# Shaping an antibody against a Lin0512 family protein

The binder covers a patch where a leucine-rich helix runs into an acidic loop, beside a second loop containing prolines. This surface belongs to a Lin0512 family protein from Thermococci, and the binder is an antibody Fv, numbered sequentially along each chain. All structures and outcomes here are computed, and none has been checked by experiment.

Target sequence: MKVSEWRRYVIEIGMGIDQHGQDPTKAAIKAIKDAITRVCTVGLLELFELDLERDIKAEILIGVPYSQRVNIEKVKEVIPLPCEKVVKIVEGGLKGPGIALKEFGDKTNEILVAIAFITLYVRR

Starting antibody: VH: QVQLKESGPGLVAPSQSLSITCTVSGFPLSLYLVSWIRQPPGKGLEWLGVIFTGGSARYNSAFLSRLSISKDNSKSQVFLKMNSLQTDDTAIYYCVRLRYNEGSVWGAGTTVTVSS VL: DVLMTQTPLSLPVSLGDQASISCRSSQSLLLGDDVNLLEWYLQKPGQSPQLLIYKASNRASGVPDRFSGSGSGTDFTLKINRVEAEDLGLYYCFQSYKTPYTFGGGTKLEIK

Predicted complex (target, then binder):
Amino acid sequence: MKVSEWRRYVIEIGMGIDQHGQDPTKAAIKAIKDAITRVCTVGLLELFELDLERDIKAEILIGVPYSQRVNIEKVKEVIPLPCEKVVKIVEGGLKGPGIALKEFGDKTNEILVAIAFITLYVRR
Amino acid sequence: QVQLKESGPGLVAPSQSLSITCTVSGFPLSLYLVSWIRQPPGKGLEWLGVIFTGGSARYNSAFLSRLSISKDNSKSQVFLKMNSLQTDDTAIYYCVRLRYNEGSVWGAGTTVTVSS
Amino acid sequence: DVLMTQTPLSLPVSLGDQASISCRSSQSLLLGDDVNLLEWYLQKPGQSPQLLIYKASNRASGVPDRFSGSGSGTDFTLKINRVEAEDLGLYYCFQSYKTPYTFGGGTKLEIK
Repeated sequence: MKVSEWRRYVIEIGMGIDQHGQDPTKAAIKAIKDAITRVCTVGLLELFELDLERDIKAEILIGVPYSQRVNIEKVKEVIPLPCEKVVKIVEGGLKGPGIALKEFGDKTNEILVAIAFITLYVRR
Repeated sequence: QVQLKESGPGLVAPSQSLSITCTVSGFPLSLYLVSWIRQPPGKGLEWLGVIFTGGSARYNSAFLSRLSISKDNSKSQVFLKMNSLQTDDTAIYYCVRLRYNEGSVWGAGTTVTVSS
Repeated sequence: DVLMTQTPLSLPVSLGDQASISCRSSQSLLLGDDVNLLEWYLQKPGQSPQLLIYKASNRASGVPDRFSGSGSGTDFTLKINRVEAEDLGLYYCFQSYKTPYTFGGGTKLEIK
């Protein structure tokens, strides 16, 4: 009997910016949401009613400044898939030039830029 | 035209087993999910389980020990078996076609009464 | 499990009124960018449930345009612009995003 094999369905990339408050979790979340806009959900739905929980898995790689500060559970919560999700967060992204404004919650003048990869695998 | 028809025993004695057959037409079972849902008299809807296109099933945990769902794609039939019936298993039993990008389609239901 | 909370439990109306029923899920029902796996049903006395709305906002075939669904993620609304006698009965929301699939507790639409 042939065992079902995982096949890569898509790799999508997103970028997220946190202009104020220097919050790497917010930047990471925005990067994921940006990447999701490029995922073709029509294609998933046309894969003949896959078990969305068992027949799809997601691997998410995020590069962001201050990566050790990221709340990984909040990141997982925003991923709009019922399947298993593997999230890896690494130091990366960019710290860009900004202006510190106290009324916006800034601690520094840095703008945080996160990059996310979302890789989806399917099996039949 | 899509149709689902449940065929069951009507009356079952306590402690006995229930078997219901859902015969479908107008769609292939290889491409659609089918759920079993019941409604006890005067109560809301209870999801019992689902069989996926590949033949694996998942069940409501309250019924896990006594419920099985299977199918035969070539006969266009889905089967529900429930063991150890009690009077509170009296309900209308429905089979329901699911497909994520389409609306669900319900059978007319079959009434099962569990009584001495 | 995904908990589905429907409000109100009972909704008394006069014929011609606008009616609004809320369904809240304990977790998001959004698949990808734009597909909410949420359905609305009407069950009239003595009948099986009828599909009204699928994917949160799509009317099923043959459903009058006075029915509309809206919302995304965790908060969903069914609206009936002008209630008719044939609209009376029990309304349910249902999610098929994650097993166990679950129903809301129901809303009885009835005459004042």

Each mutant is built on the running best and compared with it.

## The heavy chain along the acidic loop

What does heavy-chain F52K+T53D do? Phe52 rests against the target's Asp51, while Thr53 grazes its Phe48 and Glu49. The result is a large predicted loss, with no reliable binding pose. Losing the ring or placing an acid near Glu49 could be responsible, but this mutant cannot separate the two.

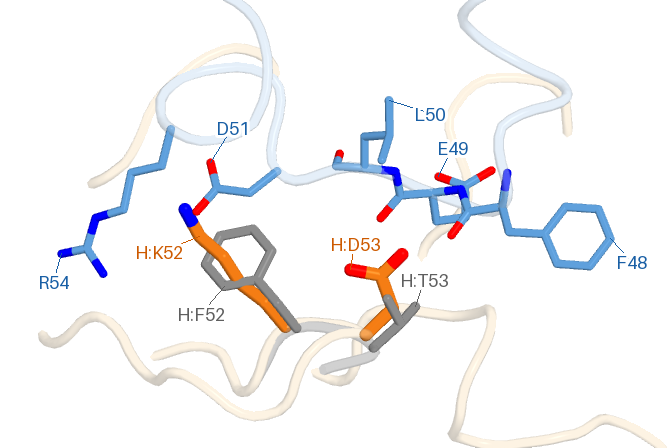
Heavy-chain F52K+T53D laid onto the earlier pose near target Phe48, Glu49 and Asp51, with old side chains gray, new ones orange and the target blue. The close-ups each come from a single predicted structure, whose polar contacts are dashed; the text follows the consensus of the predictions, so the two can differ.

How about heavy-chain F52W+N101K, changing the same ring along with Asn101, which touches the target's Leu45? The prediction holds level. Trp52 keeps the Asp51 contact and hydrogen-bonds to the target's Leu50 backbone, while Lys101 meets its Glu46. A larger aromatic seems tolerable, but the starting design stays.

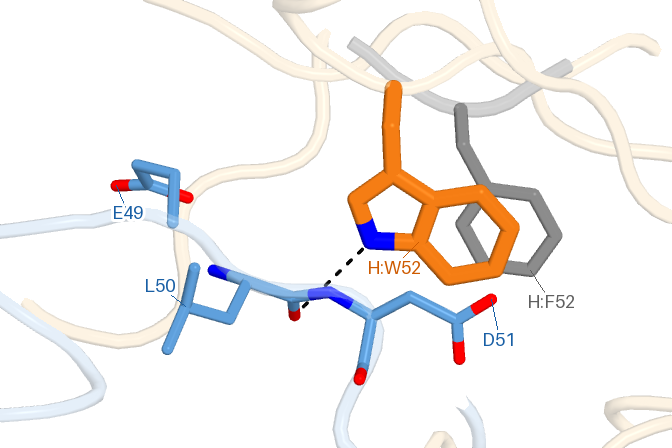
Heavy-chain F52W beside target Glu49, Leu50 and Asp51.

## The light chain against the helix

What follows from light-chain D33L+V35I? Asp33 lies against the target's Thr37, and Val35 against its Leu45. Predicted binding is about the same. Leu33 adds a contact with target Ile36, and Ile35 trades Leu45 for Phe48, so the extra nonpolar bulk brings no evident net benefit.

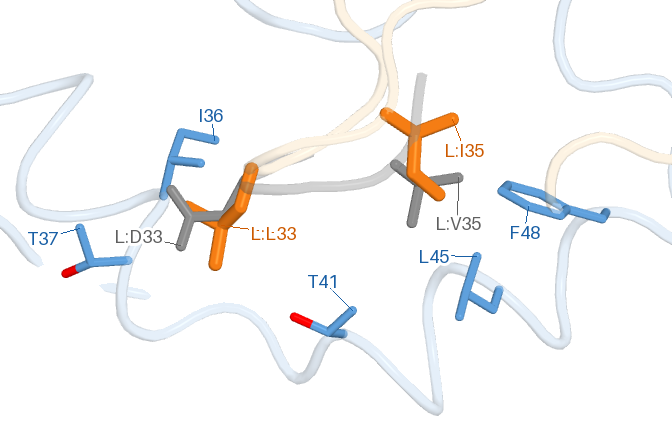
Light-chain D33L+V35I with target Ile36, Thr37, Leu45 and Phe48.

Does light-chain L37M matter, given that Leu37 only brushes the target's Leu52? There is no appreciable predicted change. Met37 finds no lasting contact, suggesting a peripheral position. The salt bridge between heavy-chain Arg99 and target Glu49 also drops out, at no apparent cost.

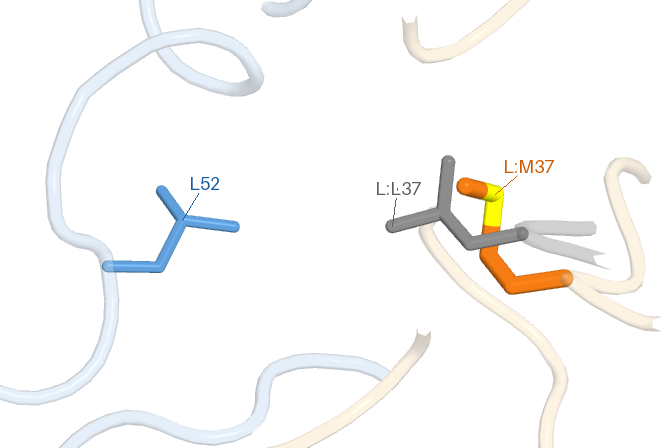
Light-chain L37M near target Leu52.

What happens with light-chain L31I, where Leu31 touches the target's Leu45, Leu52 and Leu81? Again the prediction is flat. Ile31 keeps Leu81 and picks up Pro82 while releasing the other two leucines. A similarly sized side chain apparently just redistributes the packing.

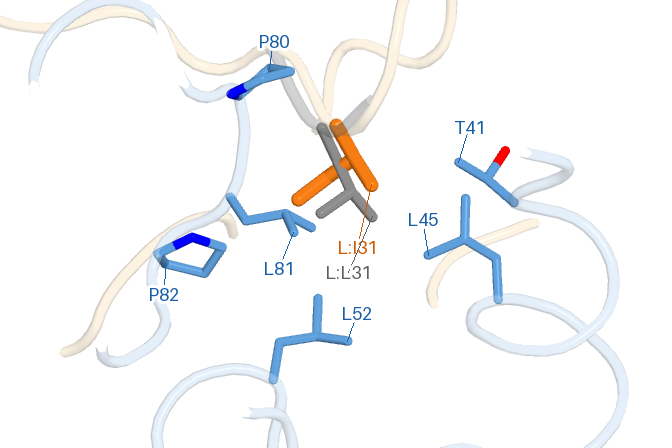
Light-chain L31I among target Leu45, Leu52, Leu81 and Pro82.

## Around the two target loops

What comes of pairing heavy-chain L33M with light-chain K98R? Leu33 sits against the target's Glu49, and Lys98 against its Glu53. This is a predicted gain, and the pair enters the running best. Met33 only skims Glu49, whereas Arg98 keeps Glu53, reaches the target's Pro82 and hydrogen-bonds to its backbone. Arginine's long, hydrogen-bonding side chain may help span both loops, though neither substitution is tested alone.

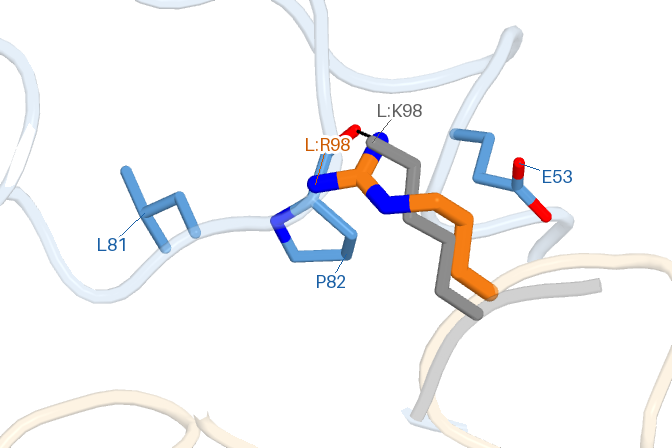
Light-chain K98R with target Glu53, Leu81 and Pro82.

What does light-chain G32I change, at a glycine whose backbone hydrogen-bonds to that of the target's Pro80? It brings neither a predicted gain nor a loss. Ile32 preserves the bond and touches target Ile36, Val39, Thr41 and Leu81. The contacts do not explain why this added packing earns nothing.

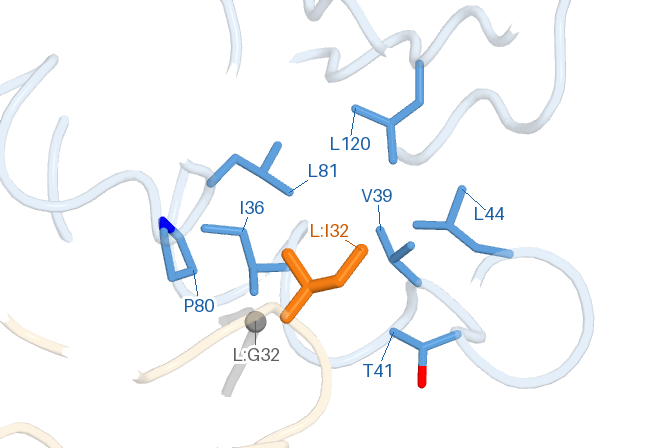
Light-chain G32I with target Ile36, Val39, Thr41, Pro80 and Leu81.

How does light-chain Y97K fare? Tyr97 lies on the target's Leu81 and Pro82 and hydrogen-bonds to the Leu81 backbone. A large predicted loss follows, and no trustworthy pose emerges. Lysine probably cannot replace a flat ring on this nonpolar surface, where its charge would be costly to bury.

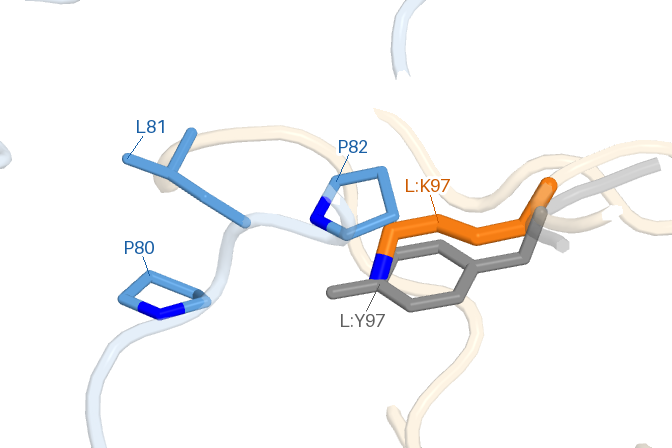
Light-chain Y97K laid onto the earlier pose beside target Pro80, Leu81 and Pro82.

## Heavy-chain contacts from Glu49 to Arg54

What is the effect of heavy-chain F52L, with Phe52 now touching the target's Leu50 and Asp51? The predicted loss is large, and the pose shifts. Leu52 retains only Asp51. Since the tryptophan mutant holds level while the leucine and lysine mutants fall, the position appears to need a broad aromatic face.

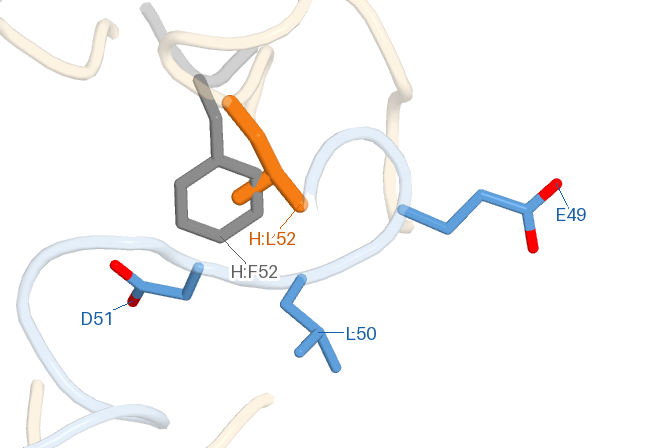
Heavy-chain F52L near target Glu49, Leu50 and Asp51, with the old binder laid onto the new pose.

What about heavy-chain R99E, reversing a charge that pairs with the target's Glu49? It produces a large predicted loss. The antibody adopts a different pose, with Glu99 bridging to target Lys76. Repulsion from the acidic loop is the likely cause.

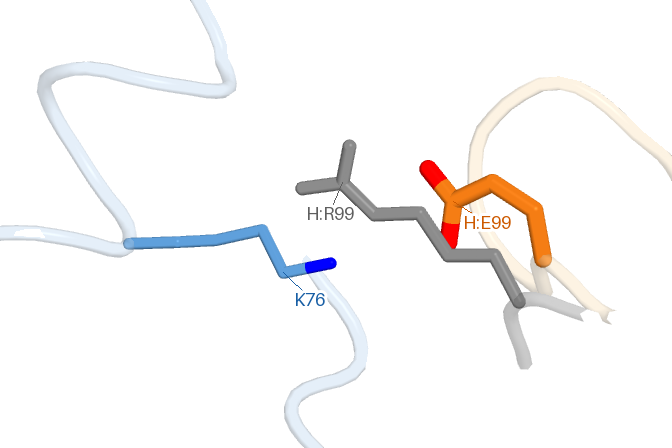
Heavy-chain R99E and target Lys76, with the old binder laid onto the new pose.

Where does heavy-chain R58F lead? Arg58 forms a salt bridge with the target's Asp51 and leans on its Arg54, despite their like charges. This is another large predicted loss, leaving no dependable pose. A nonpolar ring presumably suits this charged edge poorly.

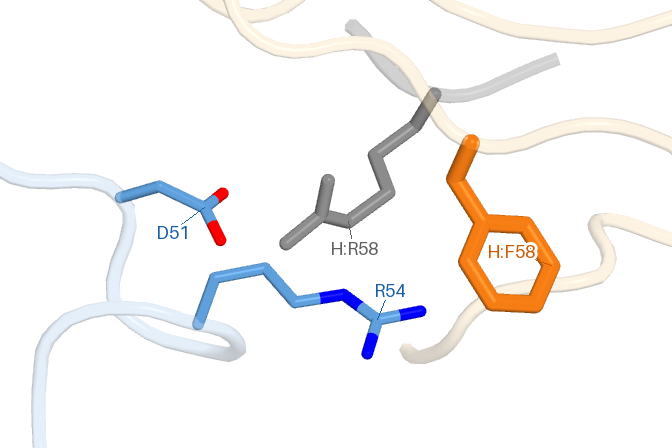
Heavy-chain R58F beside target Asp51 and Arg54.

## The hydrophobic patch and its rim

What does light-chain L31F do? In the running best, Leu31 is modelled against the target's Phe48. The mutant delivers a predicted gain and is carried forward. Phe31 reaches target Thr41, Leu44, Leu45, Leu52, Leu81 and Pro82. The ring seems to fill the space between helix and loops more fully than leucine or isoleucine. Across the interface, the backbone of heavy-chain Met33 also gains a hydrogen bond to Glu49.

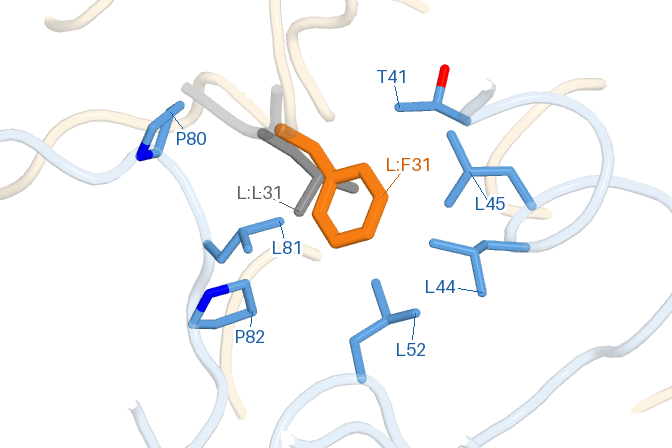
Light-chain L31F among target Thr41, Leu44, Leu45, Leu52, Leu81 and Pro82.

And heavy-chain L31G, removing the side chain of a residue that scarcely meets the target's Glu49? The prediction is essentially unchanged. Gly31 remains just as marginal, so this side chain probably contributes little.

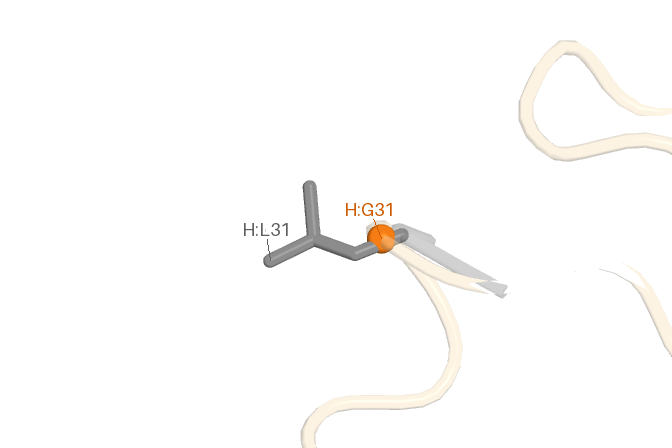
Heavy-chain L31G, with no target residue close enough to draw.

How does light-chain T99N compare? Thr99 hydrogen-bonds to the target's Glu53 and Arg54, and its backbone makes a further bond to Glu53. The two designs are about even in predicted binding. Asn99 keeps only the backbone bond, which suggests that threonine's side-chain bonds are dispensable.

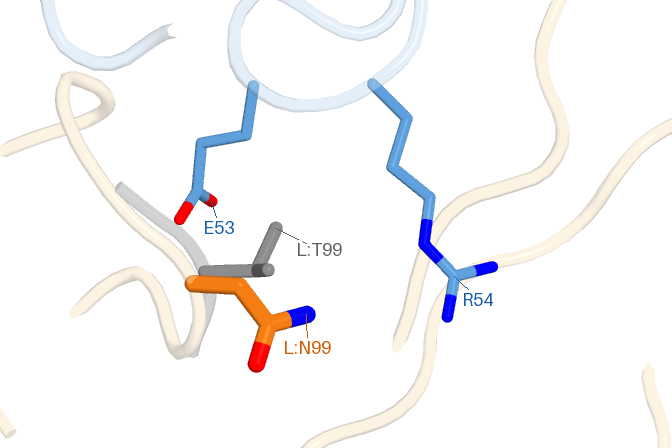
Light-chain T99N beside target Glu53 and Arg54.

What results from heavy-chain Y32I, where Tyr32 makes only glancing contact with the target's Glu49? It yields a predicted gain and becomes the running best. Ile32 settles against Glu49, heavy-chain Thr53 forms a backbone hydrogen bond with that residue, and heavy-chain Arg97 takes over its salt bridge from Arg99. The smaller side chain may let the heavy chain seat more closely around the glutamate.

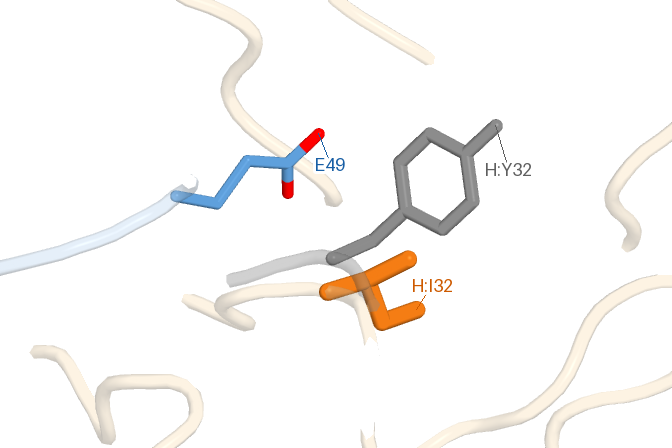
Heavy-chain Y32I next to target Glu49.

## The whole interface

The best design combines heavy-chain Y32I+L33M with light-chain L31F+K98R. It shows a large predicted gain over the start, with a confidently modelled interface.

Final antibody: VH: QVQLKESGPGLVAPSQSLSITCTVSGFPLSLIMVSWIRQPPGKGLEWLGVIFTGGSARYNSAFLSRLSISKDNSKSQVFLKMNSLQTDDTAIYYCVRLRYNEGSVWGAGTTVTVSS VL: DVLMTQTPLSLPVSLGDQASISCRSSQSLLFGDDVNLLEWYLQKPGQSPQLLIYKASNRASGVPDRFSGSGSGTDFTLKINRVEAEDLGLYYCFQSYRTPYTFGGGTKLEIK

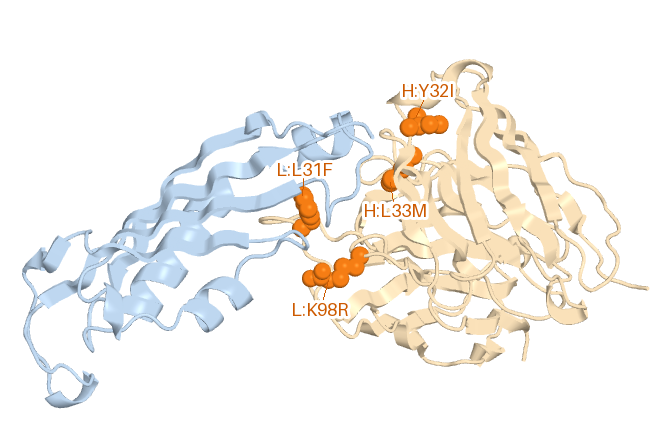
The final complex, with the target pale blue, the binder pale orange and side chains that differ from the start as orange spheres.

The predictions favor three aromatic anchors: light-chain Phe31 among the target's leucines, light-chain Tyr97 by its Pro82, and a large ring at heavy-chain 52 over its Leu50 and Asp51. Around the target's Glu49, they favor a compact heavy-chain Ile32, backbone hydrogen bonds and an arginine partner. They also support keeping heavy-chain Arg58 at the charged edge, and light-chain Arg98 between target Glu53 and Pro82, though the latter shares its credit with heavy-chain Met33.

Extra hydrophobic bulk at light-chain 32, 33 and 35 offers no predicted advantage. The changes to avoid, by these predictions, are replacing the rings at heavy-chain 52 or light-chain 97 with non-aromatic side chains, putting a nonpolar ring at heavy-chain 58, and pointing an acid from heavy-chain 99 at the acidic loop.